Editing an antibody Fv against Nocardioides peptide methionine sulfoxide reductase

The target was peptide methionine sulfoxide reductase from Nocardioides, possibly one domain of it: MSGPDAVAALLARVPEGWSQASYDGRRWSVTRTTRAGGRSASVYAEALDGSAVVSTNAYALGEGWVLKPCEMPLAVVVDFLAGVETRPDPDRAPTGPD

The starting Fv, with its heavy (HC) and light (LC) chains each numbered sequentially, was: VH: QVQLQHSGGGLEQPGGSLRISCAASGFTFSDNSMSWVRQAPGKGLQWVSTIEMVLDETHYADSVRGRFTVSRDTSKNMVYLQMNSLRVEDTALYYCVKFGLFQSFWGQGTLVTVSS VL: DIQMTQSPATLSVSPGETVTLSCRASQSVNNALAWYRHKAGQAPMILVSGASSRGSGAPARFSGSGYGTEFTLTITSLQSEDFAVYYCLQILDEPYTFGQGTKVEVK

The predicted pose of the binder on its target:
């Protein structure tokens, strides 16, 4: 884990909303949700075979972003974000308030 | 091992004030959020307030906004709920809660009774 | 605020039956939806998080599904400890909101 700019780059690999993805030889469902006016986000991912979950919060602090994993080691989250290949589903893309 | 221990509670009159507390252990307190959830007699669960400690943000249900204040003392791993301008409808069992991905942790609850 | 509406309000069933509980959100909550079982005298127990991920210690007979505004919890082969009140909870936007609960009771 190299620093705050590296975390921002990792987060950018996951588009907002729900996506289909591939990681570690499995297909995944991945959801990124932005909160606090863009000052925080969460990423929740689940292997479609039910074998694994990856979950983290992220916060924009000072000079960069920080990951706070949800009940799992940081390395699990970092490895997932670095290796995941996402394909957004346009039929499930978020819509505006209206 | 996550443990949440309540203190405080009791009987107050409408318009009165009360502070309830929750001592937390078994996780990195400053990296987490803590919530208050209440259950009025014969009613369901109602979220009351959350303090998110990384950004130091507080959030409240509309029914308590402006009357209740959630706060923390990181040096003591304590969360507090200051309840002012109490109303009869605030009567409930109040839980402090750490919501989690795979397991949620709930304190034993503390009873707050507001009556004349 | 995002309102969560559960149905049915009460469900009368026999042990061993398969039941499905519903939860509807007033606006999309994506998959930020959890299900809890609340037995009298005990703390609520998380059964499902992220709409479909089974919670730690939740029996395999519980499964969740849904995305956006409509969610279900299915209990296969209902056991005696499953006669309880069930809540859905959205954690997408504050204020976080519970549904009003579904009481599952013995027929």
């Amino acid at each position: 884990m190299s620093g705050p700019d590296a975390v921002a780059a990792l987060l950018a690999r996951v588009p907002e909303g729900w996506s289909q993805a591939s990681y570690d030889g499995r297909r995944w469902s991945v959801t990124r949700t932005t909160r606090a006016g863009g000052r925080s986000a969460s990423v929740y991912a689940e292997a479609l075979d039910g074998s694994a979950v990856v979950s983290t919060n992220a916060y924009a602090l000072g000079e960069g972003w920080v990951l706070k994993p949800c009940e799992m080691p940081l390395a699990v989250v970092v490895d997932f974000l670095a290796g995941v290949e996402t394909r957004p589903d346009p039929d499930r893309a978020p819509t505006g308030p209206d | 091992q996550v443990q949440l221990q309540h203190s405080g509670g009791g009987l107050e009159q409408p318009g009165g004030s009360l502070r309830i507390s929750c001592a937390a252990s078994g996780f990195t307190f400053s990296d987490n959020s803590m919530s208050w959830v209440r259950q009025a007699p014969g009613k369901g669960l109602q979220w009351v307030s959350t303090i998110e400690m990384v950004l130091d943000e507080t959030h409240y249900a509309d029914s308590v906004r402006g009357r209740f204040t959630v706060s923390r003392d990181t040096s003591k791993n304590m969360v507090y709920l200051q309840m002012n301008s109490l109303r009869v409808e605030d009567t409930a069992l109040y839980y402090c809660v750490k919501f989690g991905l795979f397991q949620s942790f709930w304190g034993q609850g503390t009873l707050v009774t507001v009556s004349s | 605020d995002i309102q969560m509406t559960q149905s049915p309000a009460t469900l009368s069933v026999s042990p061993g039956e398969t039941v499905t509980l519903s939860c509807r959100a007033s606006q999309s909550v994506n998959n930020a939806l959890a299900w809890y079982r609340h037995k009298a005298g005990q703390a609520p127990m998380i059964l499902v998080s992220g709409a479909s991920s089974r919670g730690s210690g939740a029996p395999a007979r519980f499964s969740g599904s849904g995305y956006g505004t409509e969610f279900t919890l299915t209990i296969t082969s209902l056991q005696s400890e499953d006669f309880a009140v069930y809540y859905c909870l959205q954690i997408l936007d504050e204020p976080y909101t519970f549904g009003q609960g579904t009481k599952v009771e013995v027929k």

Nothing was measured in the laboratory; the structures were computed, and every effect was judged by prediction.

1. LC Ala51Phe, in CDR-L2, ranked higher than the start and became the working design. Alanine had made no stable contact, whereas phenylalanine lay against Glu46 on a target strand. The larger side chain probably covered surface that a methyl group could not reach.

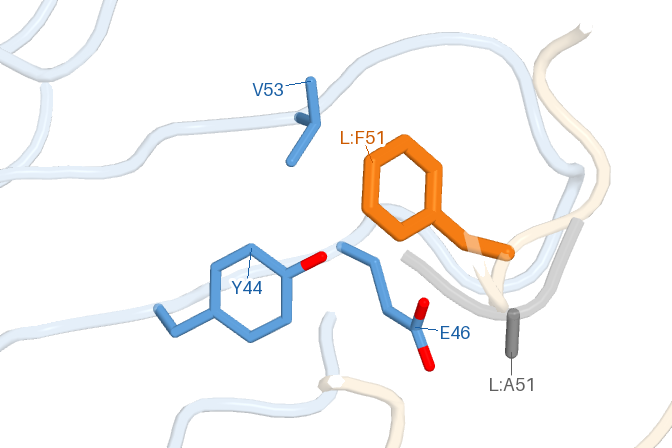
LC Ala51Phe beside target Tyr44, Glu46 and Val53, with the old side chain gray, the new one orange and target residues blue. In every panel, a dashed line is a polar contact in that particular model; some don't hold up in repeat predictions, and the text doesn't count them.

2. HC Asp31Gly + LC Ile91Asp had a negative predicted effect and was dropped. In CDR-L3, Asp91 formed a salt bridge and a backbone hydrogen bond with target Arg35, but in CDR-H1, glycine gave up the salt bridge to target Lys68. The binder shifted, and HC Leu101 and Phe102 lost their backbone hydrogen bonds to target Glu71. The new charge pair apparently did not repay these losses.

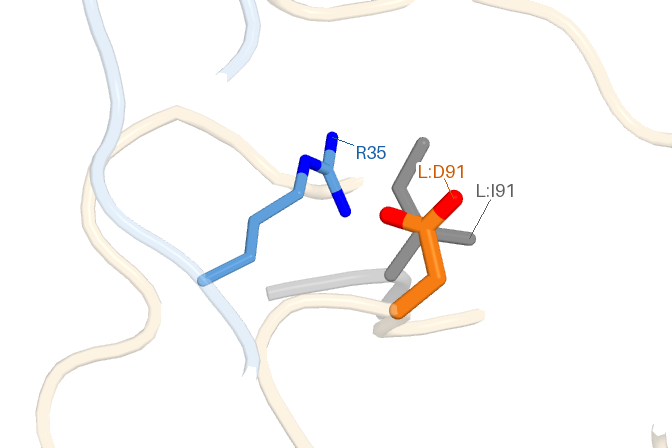
LC Ile91Asp with target Arg35.

3. HC Leu55Tyr ranked far lower than the working design. This CDR-H2 leucine had rested against target Arg39 and Tyr59, and with tyrosine the Fv could not be placed reliably. The site may have been too tight for an aromatic ring.

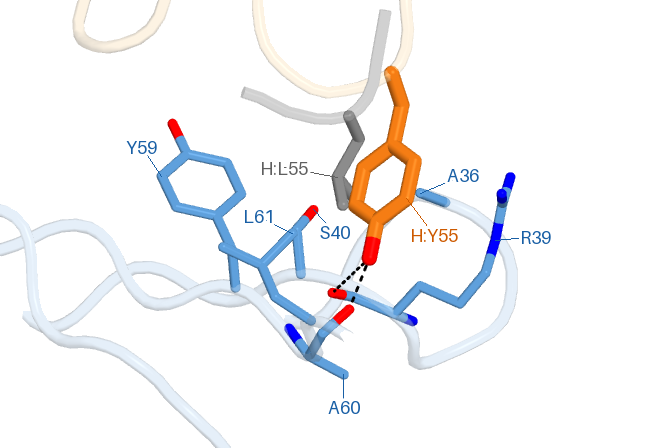
HC Leu55Tyr among target Arg39, Tyr59 and Leu61.

4. For HC Asp31Ser + HC Glu57Asn, the predicted effect was strongly negative. Asp31 had paired with target Lys68, and Glu57, in CDR-H2, with target Arg39. No dependable complex was modelled, plausibly because neutral side chains could sustain neither salt bridge, although the two losses could not be separated.

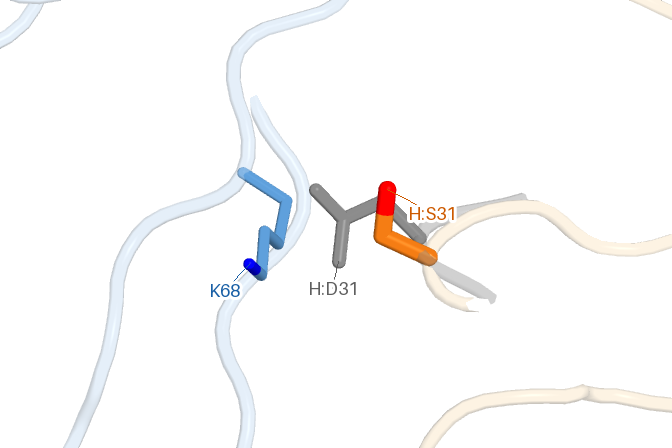
HC Asp31Ser with target Lys68, overlaid on the earlier pose.

5. LC Phe51Ser ranked lower, so phenylalanine stayed. Like the original alanine, serine kept no lasting contact with target Glu46. This suggested that a small side chain was insufficient here, even one able to form hydrogen bonds.

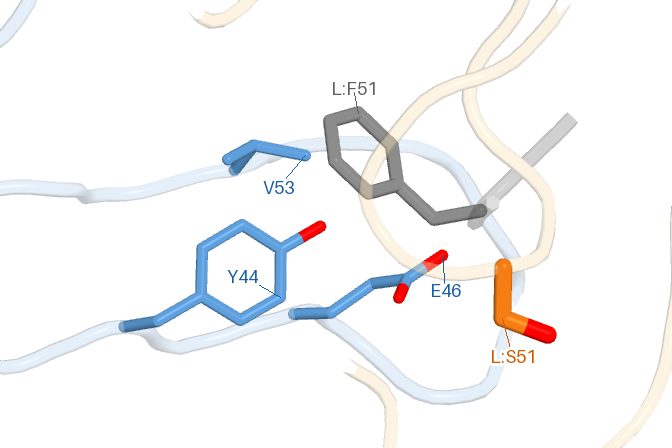
LC Phe51Ser near target Tyr44, Glu46 and Val53.

6. The predicted effect of HC Glu57Val + HC Leu101Phe was negative. Valine only grazed target Arg39, with no charge to pair with it. In CDR-H3, Phe101 met target Tyr44 as leucine had, but lacked its backbone hydrogen bond to Glu71. HC Glu52 also let go of target Tyr59, so either edit could have been responsible.

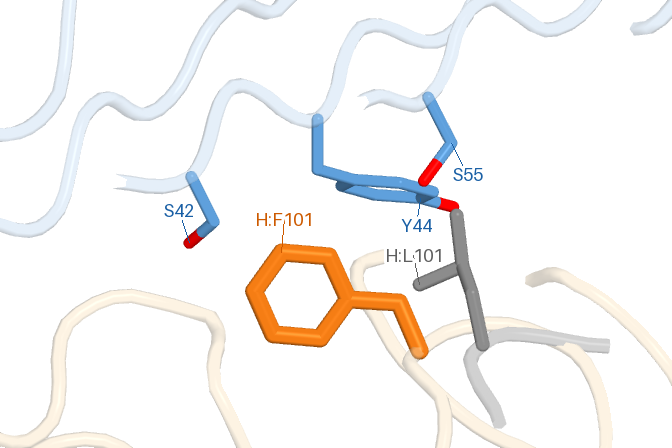
HC Leu101Phe with target Ser42, Tyr44 and Ser55.

7. LC Ile91Gln + LC Glu94Asp, both in CDR-L3, ranked higher and became the working design. Isoleucine had only brushed target Arg35, while Gln91 made a backbone hydrogen bond to it. Neither acid at position 94 held a contact. LC Asn31 gained packing with target Thr31 and LC Ser53 a hydrogen bond to Glu46, although HC Glu52 lost one to Tyr59. The light chain seemed better seated.

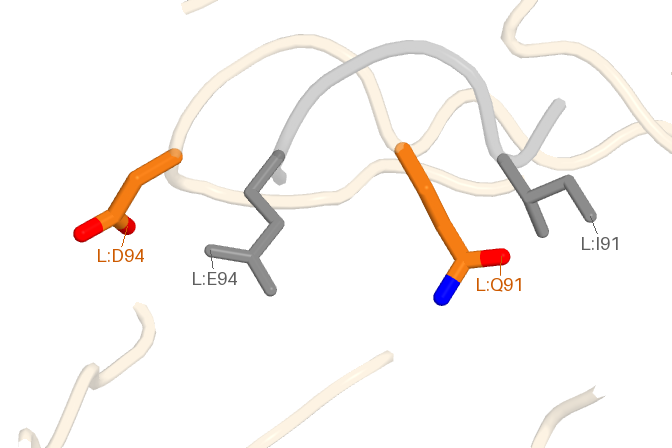
LC Ile91Gln + LC Glu94Asp, with no target residue near enough to draw.

8. Reverting two positions with LC Phe51Ala + LC Gln91Ile gave a design that ranked far lower. Phe51 had by now spanned target Trp18, Ser29, Tyr44 and Glu46, and Gln91 had bonded to Arg35; neither replacement held on to the target. LC Asn31 also left target Thr31. Asp94 alone evidently could not preserve the earlier gains.

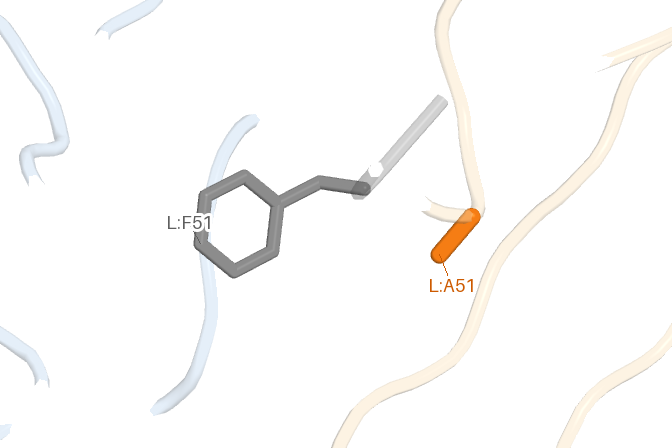
LC Phe51Ala, with no target residue within drawing range.

9. HC Asp31Gln + HC Leu55Trp produced a large negative predicted effect. Glutamine removed the charge facing target Lys68, and tryptophan put a bulky ring where leucine had met Arg39 and Tyr59. The binder's position became uncertain, consistent with crowding at position 55, though Gln31 may have contributed.

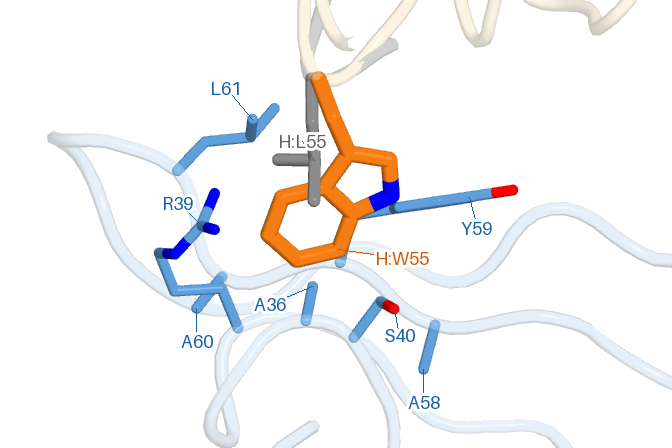
HC Leu55Trp among target Arg39, Tyr59 and Leu61, overlaid on the earlier pose.

10. With HC Glu52Asp + LC Asn31Ser, the design ranked far lower. In CDR-H2, the shorter aspartate scarcely reached target Tyr59, against which glutamate had lain. In CDR-L1, Ser31 hydrogen-bonded to target Glu16, whereas asparagine had contacted Thr31. The Fv adopted a different pose, suggesting that one or both original side chains had helped position it.

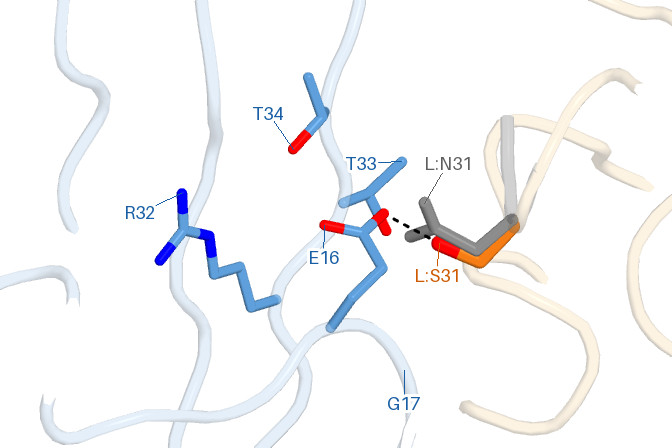
LC Asn31Ser near target Glu16, Gly17 and Thr33.

11. HC Gly100Glu, in CDR-H3, ranked lower than the working design. Glycine had made only a glancing contact with target Glu71. Glutamate reached target Cys70 but brought a negative charge close to Glu71, and repulsion may explain the different pose that resulted.

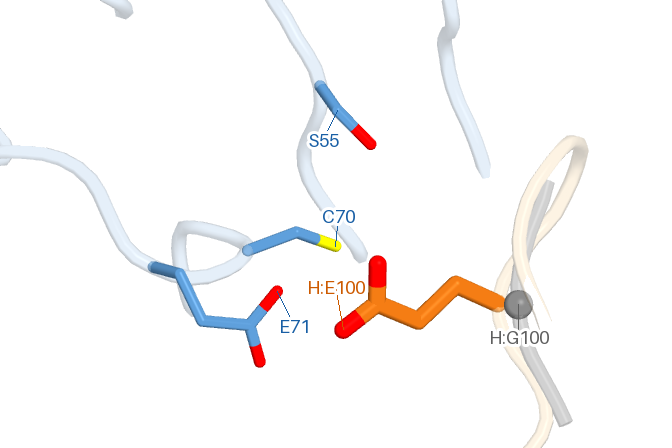
HC Gly100Glu with target Ser55, Cys70 and Glu71.

12. HC Gly100His + LC Ala32Val had a positive predicted effect, and both edits entered the working design. Histidine lay against target Cys70 without glutamate's negative charge. In CDR-L1, valine reached target Thr31 and Tyr44, where alanine had made no stable contact. As the pose shifted, HC Leu101 and Phe102 lost their backbone bonds to target Glu71, but HC Lys98 formed a salt bridge with it, Phe102 met Tyr44, and HC Glu52 regained its bond to Tyr59. Neither edit could be credited alone.

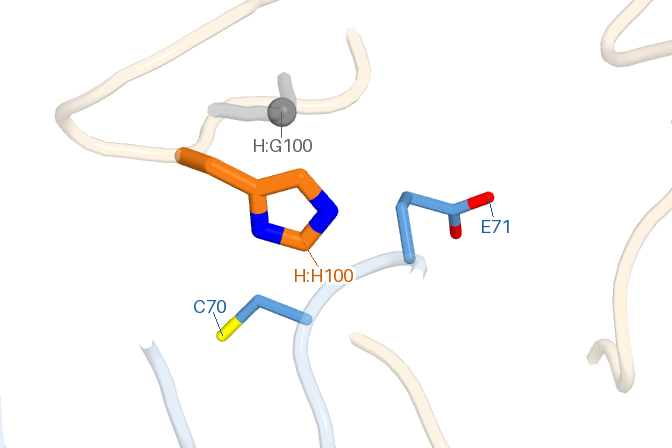
HC Gly100His beside target Cys70 and Glu71.

13. LC Asn31Pro ranked lower. Proline touched target Gly17, Trp18, Thr31 and Thr33, but could not keep asparagine's hydrogen bond to Thr31. The binder moved, drawing HC Phe102 away from target Ala45, Glu46 and Val53. Broader local contact seemingly came at the expense of CDR-H3 packing.

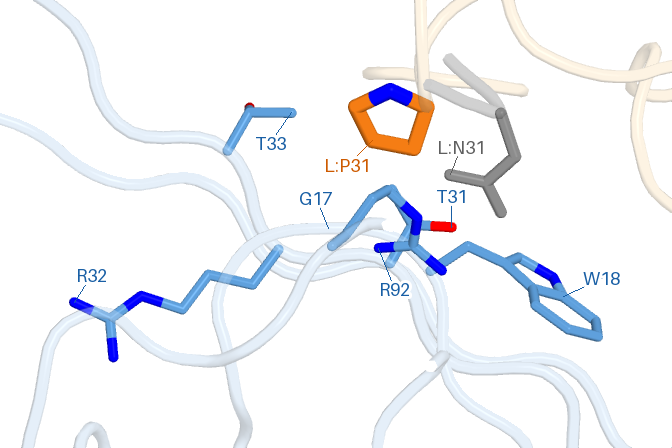
LC Asn31Pro among target Gly17, Trp18, Thr31 and Thr33.

14. The predicted effect was negative for LC Asp94Ser. Aspartate had only skimmed target Arg35, and serine made no stable contact. The pose shifted, breaking the salt bridge from HC Lys98 to target Glu71 and parting HC Phe102 from Ala45 and Glu46. Attraction to Arg35 may have helped, but so faint a contact did not fully explain the result.

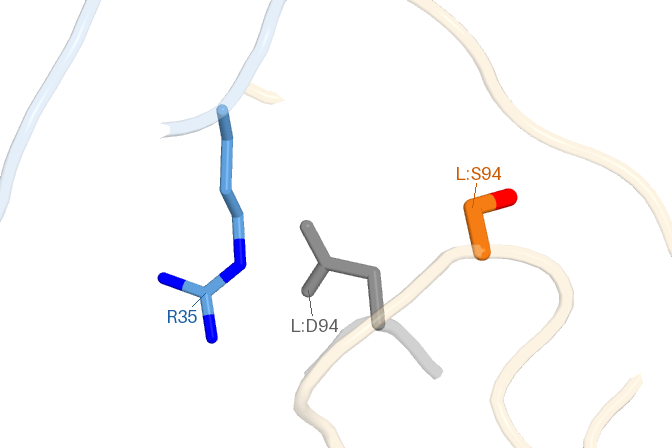
LC Asp94Ser with target Arg35.

15. LC Gly50Ala + LC Asp94Asn ranked lower than the working design. In CDR-L2, glycine's light touch on target Glu46 gave way to an equally marginal one between alanine and Pro97. Asn94 lost the contact with target Arg35, and HC Lys98 and Phe102 suffered the same losses as with Ser94. This again pointed to the charge at position 94, although Ala50 was not tested alone.

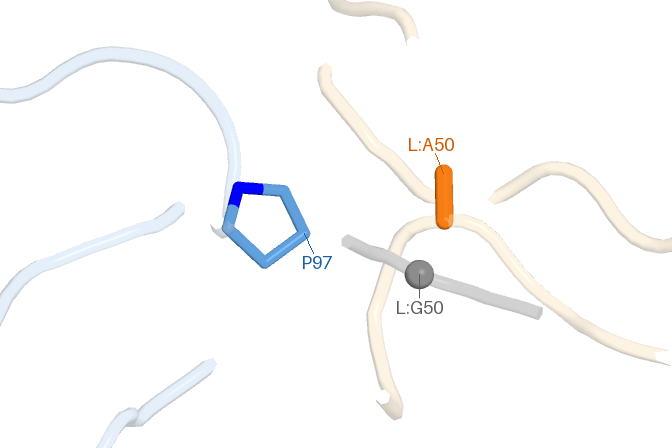
LC Gly50Ala near target Pro97.

16. LC Asn30Pro + LC Phe51Arg had a strongly negative predicted effect. In CDR-L1, proline settled against target Trp18, which asparagine had only grazed. Arginine gave up phenylalanine's packing on target Trp18, Ser29 and Glu46, along with its backbone bond to Glu46, and formed no salt bridge in return. HC Phe102 and Phe105 also lost contacts. Losing the ring was a likely cause, though proline may have contributed.

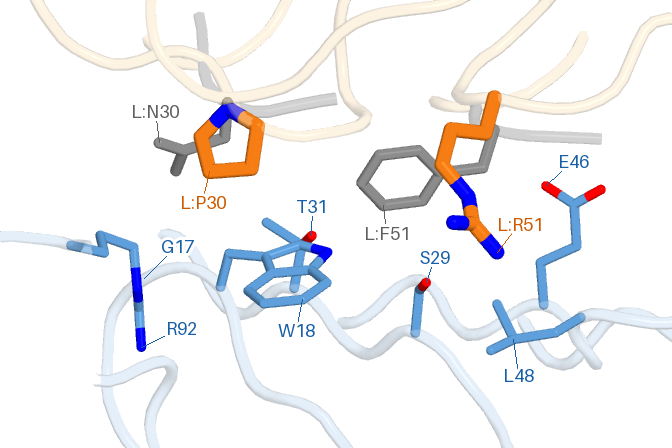
LC Asn30Pro + LC Phe51Arg near target Trp18, Ser29, Glu46 and Leu48.

Design 12 was the best overall, ranking far higher than the start with a confidently predicted interface. It carried HC Gly100His and LC Ala32Val + Ala51Phe + Ile91Gln + Glu94Asp: VH: QVQLQHSGGGLEQPGGSLRISCAASGFTFSDNSMSWVRQAPGKGLQWVSTIEMVLDETHYADSVRGRFTVSRDTSKNMVYLQMNSLRVEDTALYYCVKFHLFQSFWGQGTLVTVSS VL: DIQMTQSPATLSVSPGETVTLSCRASQSVNNVLAWYRHKAGQAPMILVSGFSSRGSGAPARFSGSGYGTEFTLTITSLQSEDFAVYYCLQQLDDPYTFGQGTKVEVK

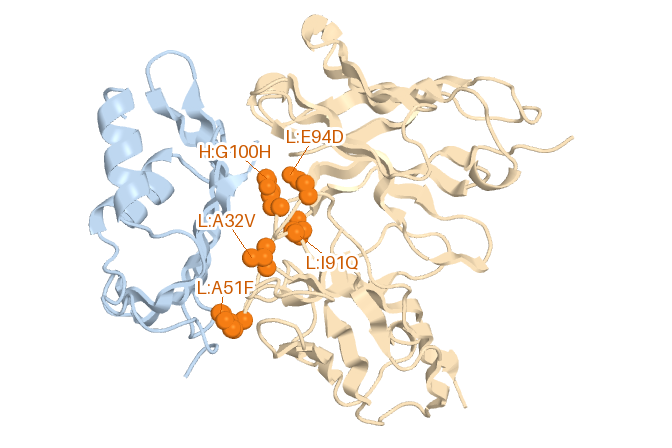
The final complex, with the target pale blue, the binder pale orange and side chains differing from the start as orange spheres.

The predictions favored covering the target's strands with nonpolar side chains: LC Phe51 over Trp18, Ser29 and Glu46, LC Val32 against Thr31 and Tyr44, and HC Leu101 and Phe102 around Tyr44. They also favored complementary charges, with HC Asp31 facing target Lys68, HC Glu57 facing Arg39, HC Lys98 facing Glu71 and, more tentatively, LC Asp94 near Arg35. The preferred design kept HC Glu52 and Leu55 at target Tyr59, HC His100 at Cys70, LC Asn31 at Thr31 and LC Gln91 at Arg35, though several of these were tested only in combination. The predictions disfavored aromatic rings at HC 55, an acid at HC 100, small or basic residues at LC 51, proline at LC 31, and designs that neutralized the acids facing the target's basic residues.